# Minibinder replacements against a DUF309 domain-containing protein

The target was a DUF309 domain-containing protein from Ignavibacteria.

Target sequence: MKDISIGINYFNSADFFLAHDFFEELWADCDREDRKFFQGLIQVSVGCYHLTCNNYSGALNQLNKGILKLNDYLPSYYNLNLIDFKNNIDKLIIELKGYFLNQSKKIDVGIIPTIKFN

Starting binder sequence: QEDPAADALRKLRKILAKILAELFEKDREAFEEFANIVDYIVDELVETTEDEEIKDILDEFLIELIRLDMQMAAQQ

A model of the two together, with the target as the first chain:
């Protein structure tokens, strides 16, 4: 299996299309216990990509699904600080929900958190 | 021998994938709505099924749906 850090580096560089594509490769080669984990990373990456395209409903949909899958792997998996990432994604989800409630301003993509190693 | 439910699911997946591919080409708004409904159903079934063969089929279909969603987003 290829090194997960390659996909994490894509994600942290805001290359969300490349990140999701790389995580799909890892998903295809992973053991059954890891399928849900990589599905979560794929969906969070897809959600972030939608956000960069100003598709806030698609972003919210995929972020919610992705983070729900990652919940099974808290607080850490593959040496990733997932609890930190989840907390920051939850804040991003709150911002996205606020957009729909108030029809307010464009969401700054700079608030998308990075995934940190422990 | 293959489980009849798994066989039916594979046939349904093929039909849904064809419908989504045609909607993607003809009506992107309808594609997004239909894809979200199918994605929701697949996610719920994966979480509730205990049959590993059915889970494998659903997992593969989920990834197909995500890939189609990304292809549409990238062409905007």
């Amino acid at each position: 299996m290829k090194d997960i850090s390659i996909g994490i580096n894509y994600f942290n560089s805001a290359d969300f299309f490349l990140a999701h594509d790389f995580f799909e490769e890892l998903w295809a080669d992973c053991d059954r216990e890891d399928r849900k984990f990589f599905q979560g990373l794929i969906q969070v990456s897809v959600g972030c990509y939608h956000l960069t395209c100003n598709n806030y409903s698609g972003a919210l949909n995929q972020l919610n699904k992705g983070i729900l899958k990652l919940n099974d792997y808290l607080p850490s998996y593959y040496n990733l600080n997932l609890i930190d990432f989840k907390n920051n994604i939850d804040k991003l989800i709150i911002e996205l929900k606020g957009y729909f409630l108030n029809q307010s301003k464009k969401i700054d993509v700079g608030i998308i958190p990075t995934i940190k190693f422990n | 021998q293959e489980d009849p439910a798994a066989d039916a699911l594979r046939k349904l997946r093929k039909i849904l994938a064809k419908i989504l591919a045609e909607l993607f080409e003809k009506d992107r708004e309808a594609f997004e709505e239909f894809a979200n409904i199918v994605d929701y159903i697949v996610d719920e079934l994966v979480e509730t099924t205990e049959d590993e063969e059915i889970k494998d089929i659903l997992d593969e279909f989920l990834i197909e749906l995500i890939r189609l969603d990304m292809q549409m987003a990238a062409q905007q």

All structures and binding effects described here were computed, and none was measured in an experiment.

## Helix 2 and the helix 3 contact face

The binder replacement Asp43→Gln, in helix 2, left predicted affinity about the same. Aspartate had formed a salt bridge with target Lys69, which the neutral glutamine only grazed. That charge pair appeared dispensable, and the starting design remained the current lead.

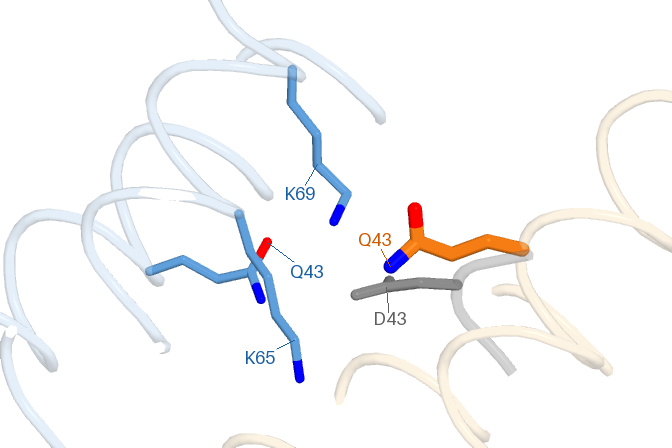
Asp43→Gln beside target Gln43, Lys65 and Lys69, with the old side chain in gray, the new one in orange and target residues in blue. Throughout, dashed lines are the polar contacts of just the one model drawn; only those that persist from model to model count as bonds in the text.

Glu52→Asp, Met70→Ile and Ala74→Arg, made together in helix 3, gave a predicted gain, and this mutant became the current lead. Asp52 sat more closely against target Arg32. Ile70 kept methionine's place among target Phe17, His20, Val46 and Tyr49, while Arg74 lay against Phe17 and Tyr49, which alanine had hardly reached. Fuller coverage of this largely aromatic patch may have helped, but no single replacement could be credited.

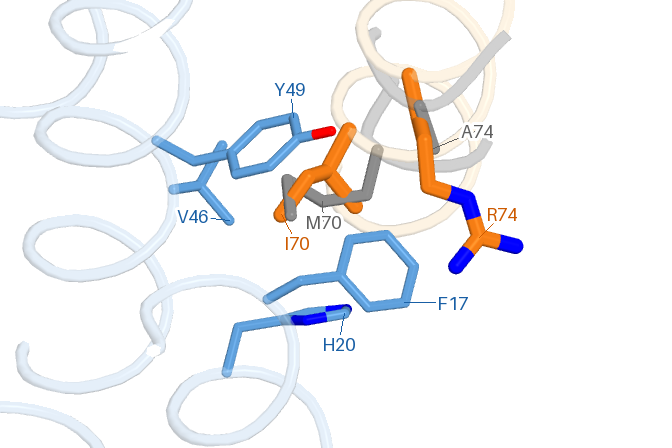
Met70→Ile and Ala74→Arg with target Phe17, His20, Val46 and Tyr49.

A mutant combining Asn36→Asp in helix 2 with Asp59→Met and Ala73→Glu in helix 3 showed no clear predicted change and was set aside. Asp36 added a salt bridge to target Lys65 as binder Asp39 lost its own. Met59 traded a salt bridge with target Arg35 and a hydrogen bond to target Gln39 for packing against Trp27 and Arg35. Glu73 hydrogen-bonded to target His50 and Asn55. The new and lost interactions may have cancelled.

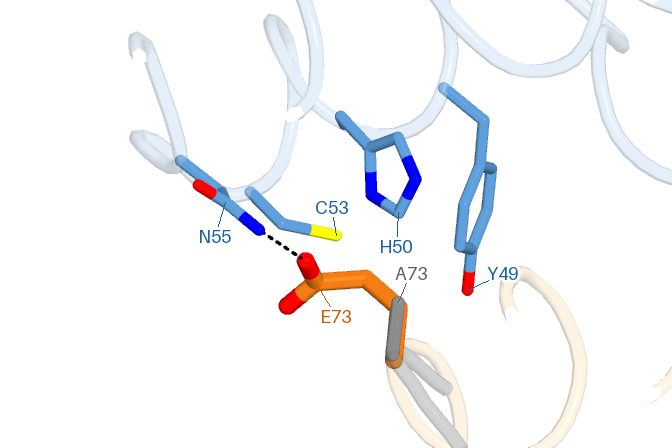
Ala73→Glu with target Tyr49, His50, Cys53 and Asn55.

With Leu62→Val in helix 3, the modelled interaction was essentially unchanged, and leucine stayed. It had rested against target Gln39, which the shorter valine scarcely reached, so close side-chain packing there seemed to contribute little.

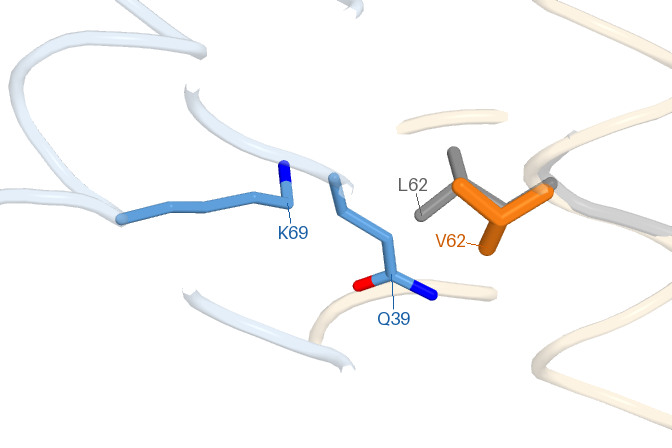
Leu62→Val with target Gln39 and Lys69.

Asp56→Pro, early in helix 3, also made little difference to predicted affinity and was not kept. Proline made no lasting target contact, whereas aspartate had paired with target Arg32 and Arg35. Exposed salt bridges often yield little net energy because water solvates the separate charges well, which may have been the case here.

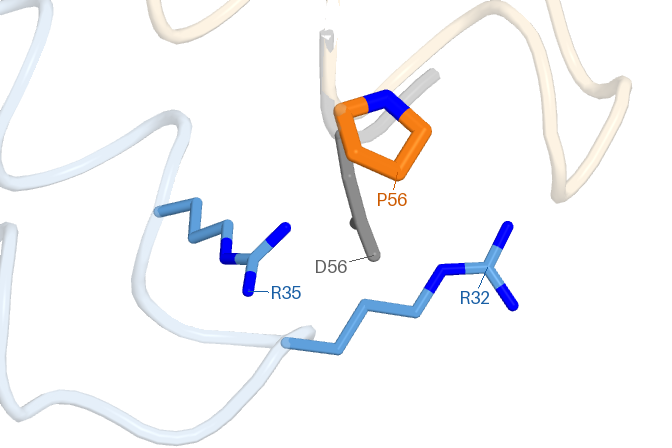
Asp56→Pro with target Arg32 and Arg35.

## Around target Trp27 and Lys65

Glu60→Leu in helix 3 was predicted to diminish binding, so glutamate stayed. Both side chains lay against target Trp27, but the mutant lost the packing of binder Leu62 on target Gln39 and of binder Ile66 on target Ile42. Leucine may have shifted how the helix sat, even though a hydrophobic group looked like a natural partner for tryptophan.

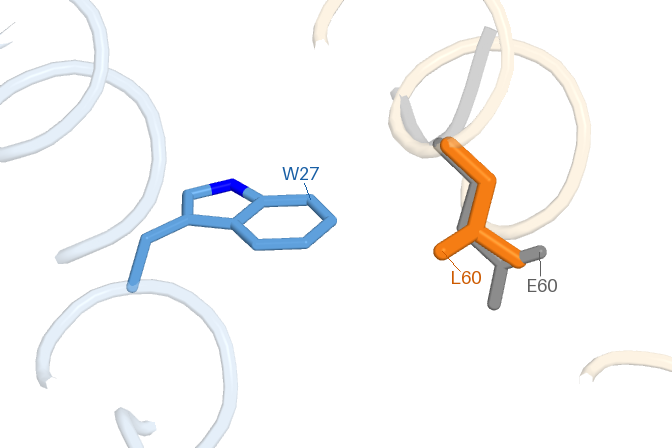
Glu60→Leu beside target Trp27.

Predicted affinity increased with Asp39→Gln in helix 2, and the mutant became the current lead. Aspartate had leaned against target Lys65 and formed a salt bridge with it, while glutamine hydrogen-bonded to target Gln62. A longer, neutral side chain that could both donate and accept hydrogen bonds apparently suited this polar stretch better than the charge did.

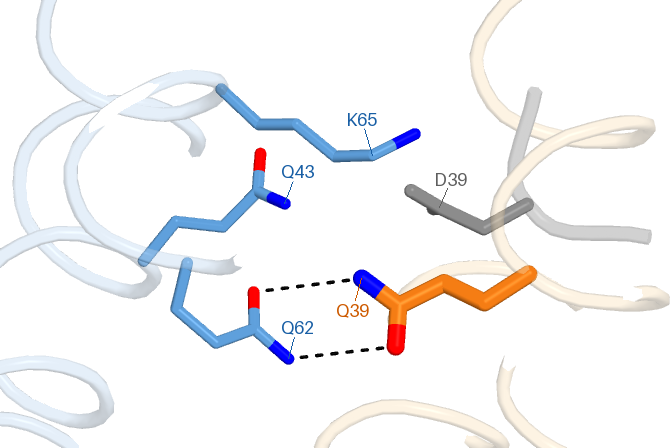
Asp39→Gln with target Gln43, Gln62 and Lys65.

The helix 3 replacement Glu60→Asp was roughly neutral for predicted binding and was not adopted. The shorter acid had only marginal contact with target Trp27. Taken with the leucine mutant, this suggested that an acidic or polar character mattered more at binder position 60 than contact with the ring.

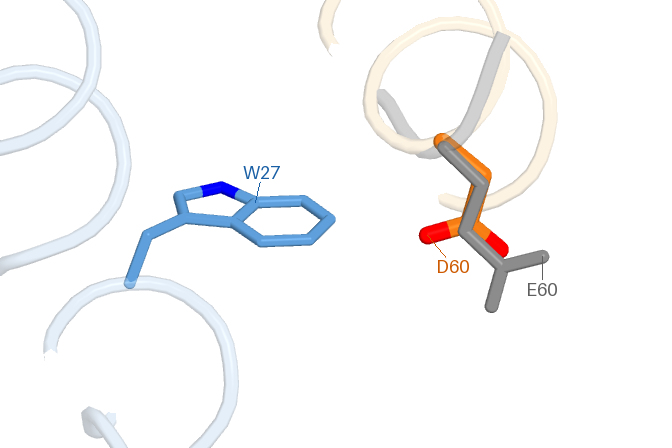
Glu60→Asp beside target Trp27.

The modelled interaction got stronger when Tyr40→Asp in helix 2 was paired with Ile63→Val in helix 3, and both were carried forward. Tyrosine had only brushed target Lys65, whereas Asp40 formed a salt bridge with it. Val63 kept isoleucine's contacts with target Glu24 and Trp27. Further along the interface, binder Glu32 gained hydrogen bonds to target Asn55 and Ser57, and binder Asn36 settled against target Asn61. The new charge pair was a plausible contributor, though neither replacement was tested alone.

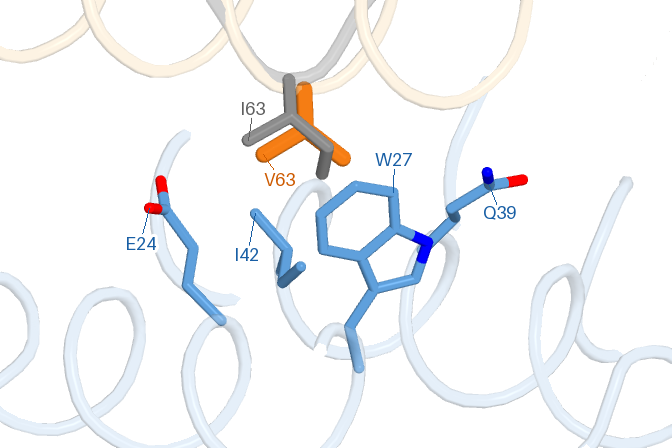
Ile63→Val with target Glu24, Trp27, Gln39 and Ile42.

## The target's arginine edge and aromatic patch

Lys55→Leu in helix 3 brought neither a predicted gain nor a loss, and the current lead stood. Lysine had no persistent target contact, and leucine only skimmed target Arg32 and Arg35. Binder Asp52 lost its salt bridge to Arg32, while binder Glu32 gained a hydrogen bond to the backbone of target Gly58. Position 55 seemed peripheral to the interface.

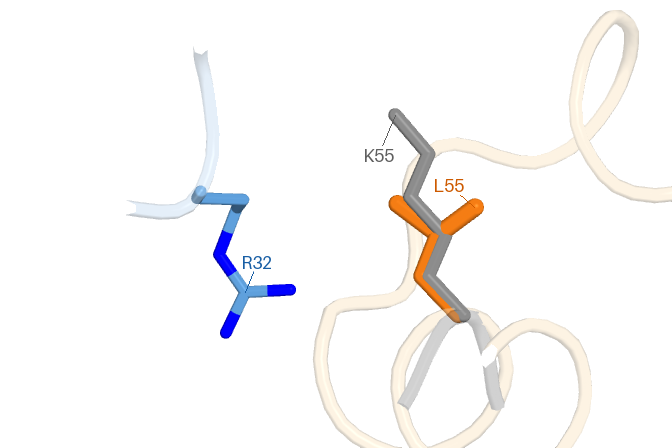
Lys55→Leu near target Arg32.

Ala73→Lys, near the end of helix 3, caused a large predicted loss and was dropped. Alanine had fitted against target Tyr49 and His50, whereas lysine left Tyr49 and lay against His50 and Asn55. Binder Glu32 lost its hydrogen bonds to target Asn55 and Ser57, and binder Asn36 came away from target Asn61. Since glutamate had been accommodated at position 73 in a combined mutant, length alone was an unlikely cause, and the positive charge may have disturbed this polar network.

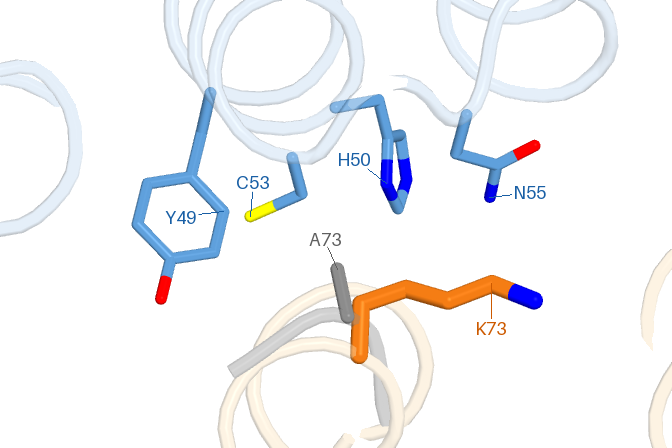
Ala73→Lys with target Tyr49, His50, Cys53 and Asn55.

Predicted affinity was lower with Ile70→Asp in helix 3, so isoleucine was retained. Aspartate still touched target Phe17, His20 and Val46 but no longer reached Tyr49. Burying a carboxylate in this largely nonpolar patch probably carried a desolvation cost that methionine and isoleucine had avoided.

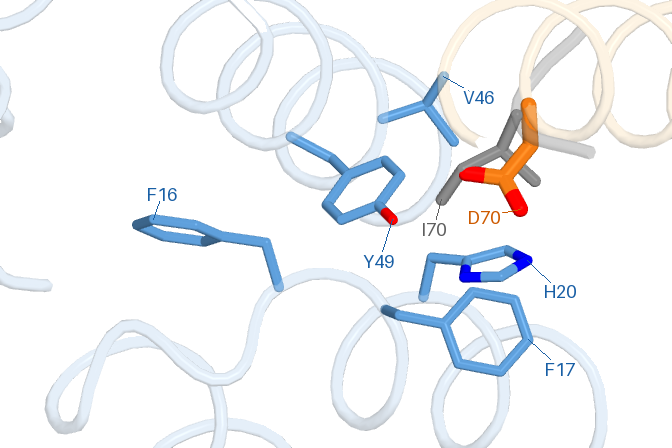
Ile70→Asp with target Phe16, Phe17, His20, Val46 and Tyr49.

Asp52→Glu restored the original helix 3 residue with no appreciable effect on predicted affinity, and Asp52 stayed. Either acid lay against target Arg32 and formed a salt bridge with it. This suggested that the earlier three-replacement gain owed more to binder positions 70 and 74, singly or together.

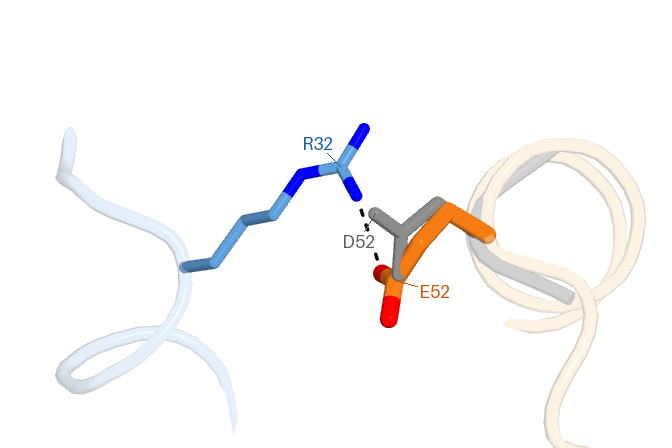
Asp52→Glu beside target Arg32.

## The central surface and its polar flanks

Val63→Phe and Ile66→Val in helix 3, together with Gln76→Glu at the binder's C-terminus, left the modelled interaction about as strong as before and were not kept. Phe63 retained contact with target Glu24 and Trp27 and extended to Ile42. Val66 gave up Ile42 but stayed against target Gln43 and Val46, so the larger residue may have compensated for the smaller one. Glu76 lost glutamine's faint contact with target Cys53 and Asn55.

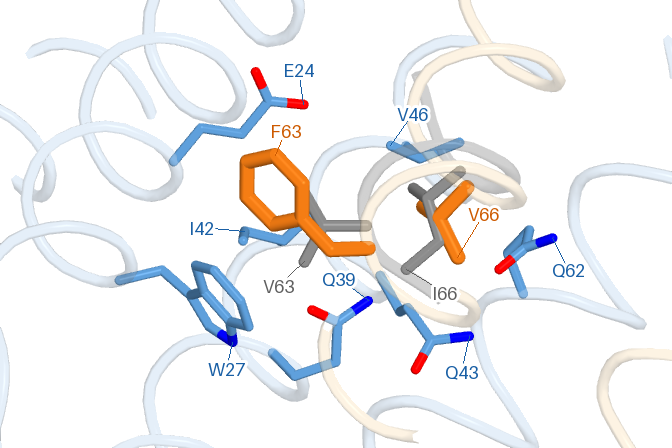
Ile66→Val and Val63→Phe with target Glu24, Trp27, Gln39, Ile42, Gln43, Val46 and Gln62.

For Gln39→Pro in helix 2, predicted affinity decreased sharply, and the current lead was unchanged. Glutamine had hydrogen-bonded to target Gln43 and Gln62 and rested against Lys65. Proline kept only a slight touch on Lys65, and the contacts of binder Glu32 with target Asn55 and Ser57 and of binder Asn36 with target Asn61 also disappeared. Lacking a backbone NH, proline probably distorted the middle of the helix as well as removing the side-chain bonds.

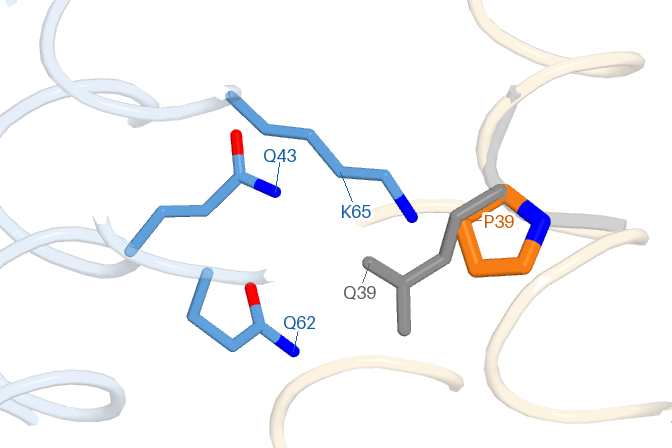
Gln39→Pro with target Gln43, Gln62 and Lys65.

Combining Asn36→Asp in helix 2 with Asp56→Ser and Arg67→Leu in helix 3 produced a predicted loss, and none was adopted. Asp36 lost asparagine's hydrogen bond to target Lys65 and most of its contact with Asn61. Ser56 gave up the salt bridges to target Arg32 and Arg35, and Leu67 the one to target Glu24. Asp36 and the removal of the charge at position 56 had each been tolerated in earlier designs, which cast some suspicion on Leu67, although the losses could also have been cumulative.

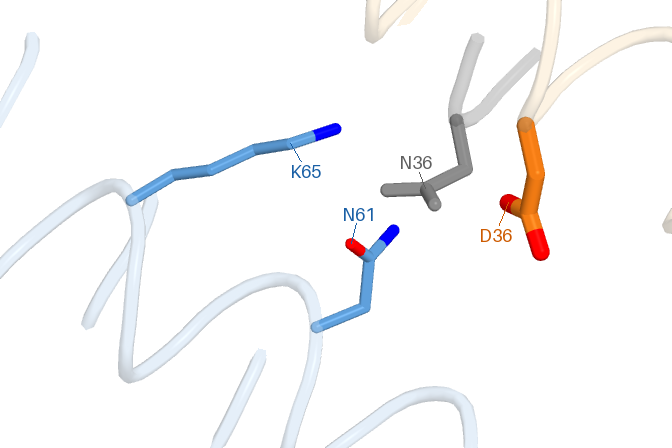
Asn36→Asp with target Asn61 and Lys65.

Predicted binding held steady with Arg74→Met at the end of helix 3, and arginine remained. Both side chains lay across target Phe17 and Tyr49. The aromatic rings therefore seemed to need a long side chain to rest against more than a positive charge.

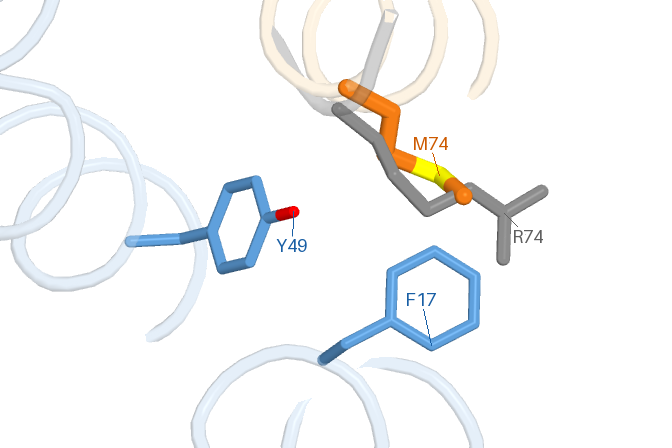
Arg74→Met with target Phe17 and Tyr49.

Ile66→Ala in helix 3 was predicted to boost binding, and this mutant became the current lead. Isoleucine had pressed against target Ile42, Gln43 and Val46, which alanine touched only lightly. Meanwhile binder Asp59 came against target Trp27, the backbone of binder Leu62 hydrogen-bonded to target Gln39, and binder Glu32 bonded to the backbone of target Gly58. Hydrogen bonds from binder Gln39 to target Gln43 and from binder Asp59 to target Gln39 were lost. Removing bulk may have let the helix settle closer, an effect that the smaller step to valine, made alongside a bulky Phe63, had not shown.

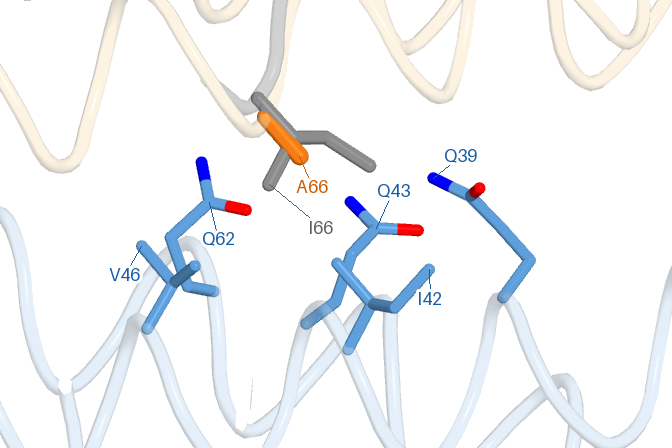
Ile66→Ala with target Gln39, Ile42, Gln43, Val46 and Gln62.

The modelled interaction got weaker with Asn36→Glu in helix 2 plus Leu62→Thr and Ala73→Tyr in helix 3, and the mutant was discarded. Glu36 stayed against target Asn61 but lacked the hydrogen bond to Lys65. Thr62 still touched target Gln39, without the backbone hydrogen bond. Tyr73 hydrogen-bonded to target Asn55 and kept contact with His50 but, like lysine before it, left Tyr49. Any of these changes could have contributed to the loss.

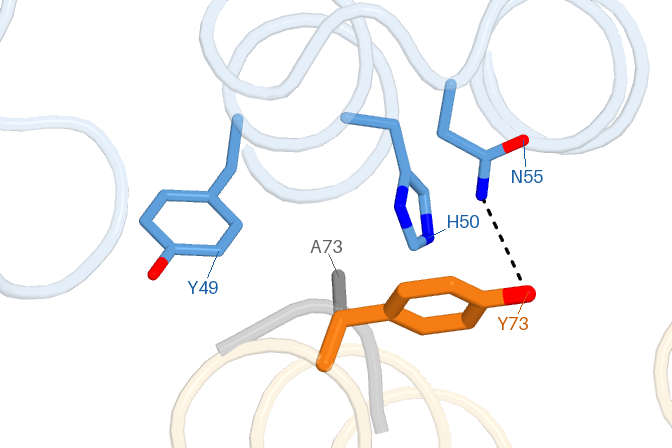
Ala73→Tyr with target Tyr49, His50 and Asn55.

## What the predictions favored at this site

The best design overall carried Asp39→Gln, Tyr40→Asp, Glu52→Asp, Ile63→Val, Ile66→Ala, Met70→Ile and Ala74→Arg. Its predicted affinity was far higher than that of the starting design, and its interface was modelled with confidence.

Final binder sequence: QEDPAADALRKLRKILAKILAELFEKDREAFEEFANIVQDIVDELVETTEDDEIKDILDEFLVELARLDIQMARQQ

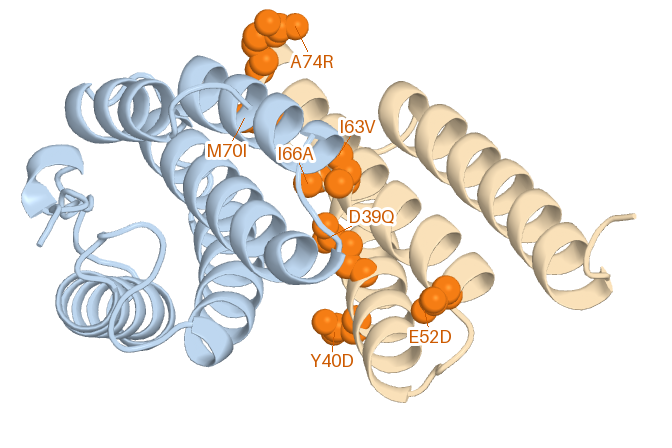
The whole final complex, with the target in pale blue, the binder in pale orange and the side chains that differ from the start as orange spheres.

On helix 3, the predictions favored a hydrophobic residue at binder position 70, set among target Phe17, His20, Val46 and Tyr49. Beside it, a long side chain at 74, either arginine or methionine, covered Phe17 and Tyr49. Alanine was favored at 66, facing target Ile42, Gln43 and Val46, and was the safest choice at 73. Near target Trp27, the best design had valine at 63 and an acid at 60, with Arg67 pairing with target Glu24.

On helix 2, the predictions favored polar partners: glutamine at 39 for target Gln62 and, less certainly, aspartate at 40 for target Lys65. The hydrogen bonds from binder Glu32 to target Asn55 and Ser57 and the contact of binder Asn36 with target Asn61 looked worth preserving, since they vanished in both large predicted losses. The salt bridges from binder positions 43 and 56 could each be removed at little predicted cost, and either acid served at 52.

The predictions argued against proline at binder position 39, lysine at 73, aspartate at 70 and leucine at 60, and against filling position 66 with a bulky side chain simply to add contact.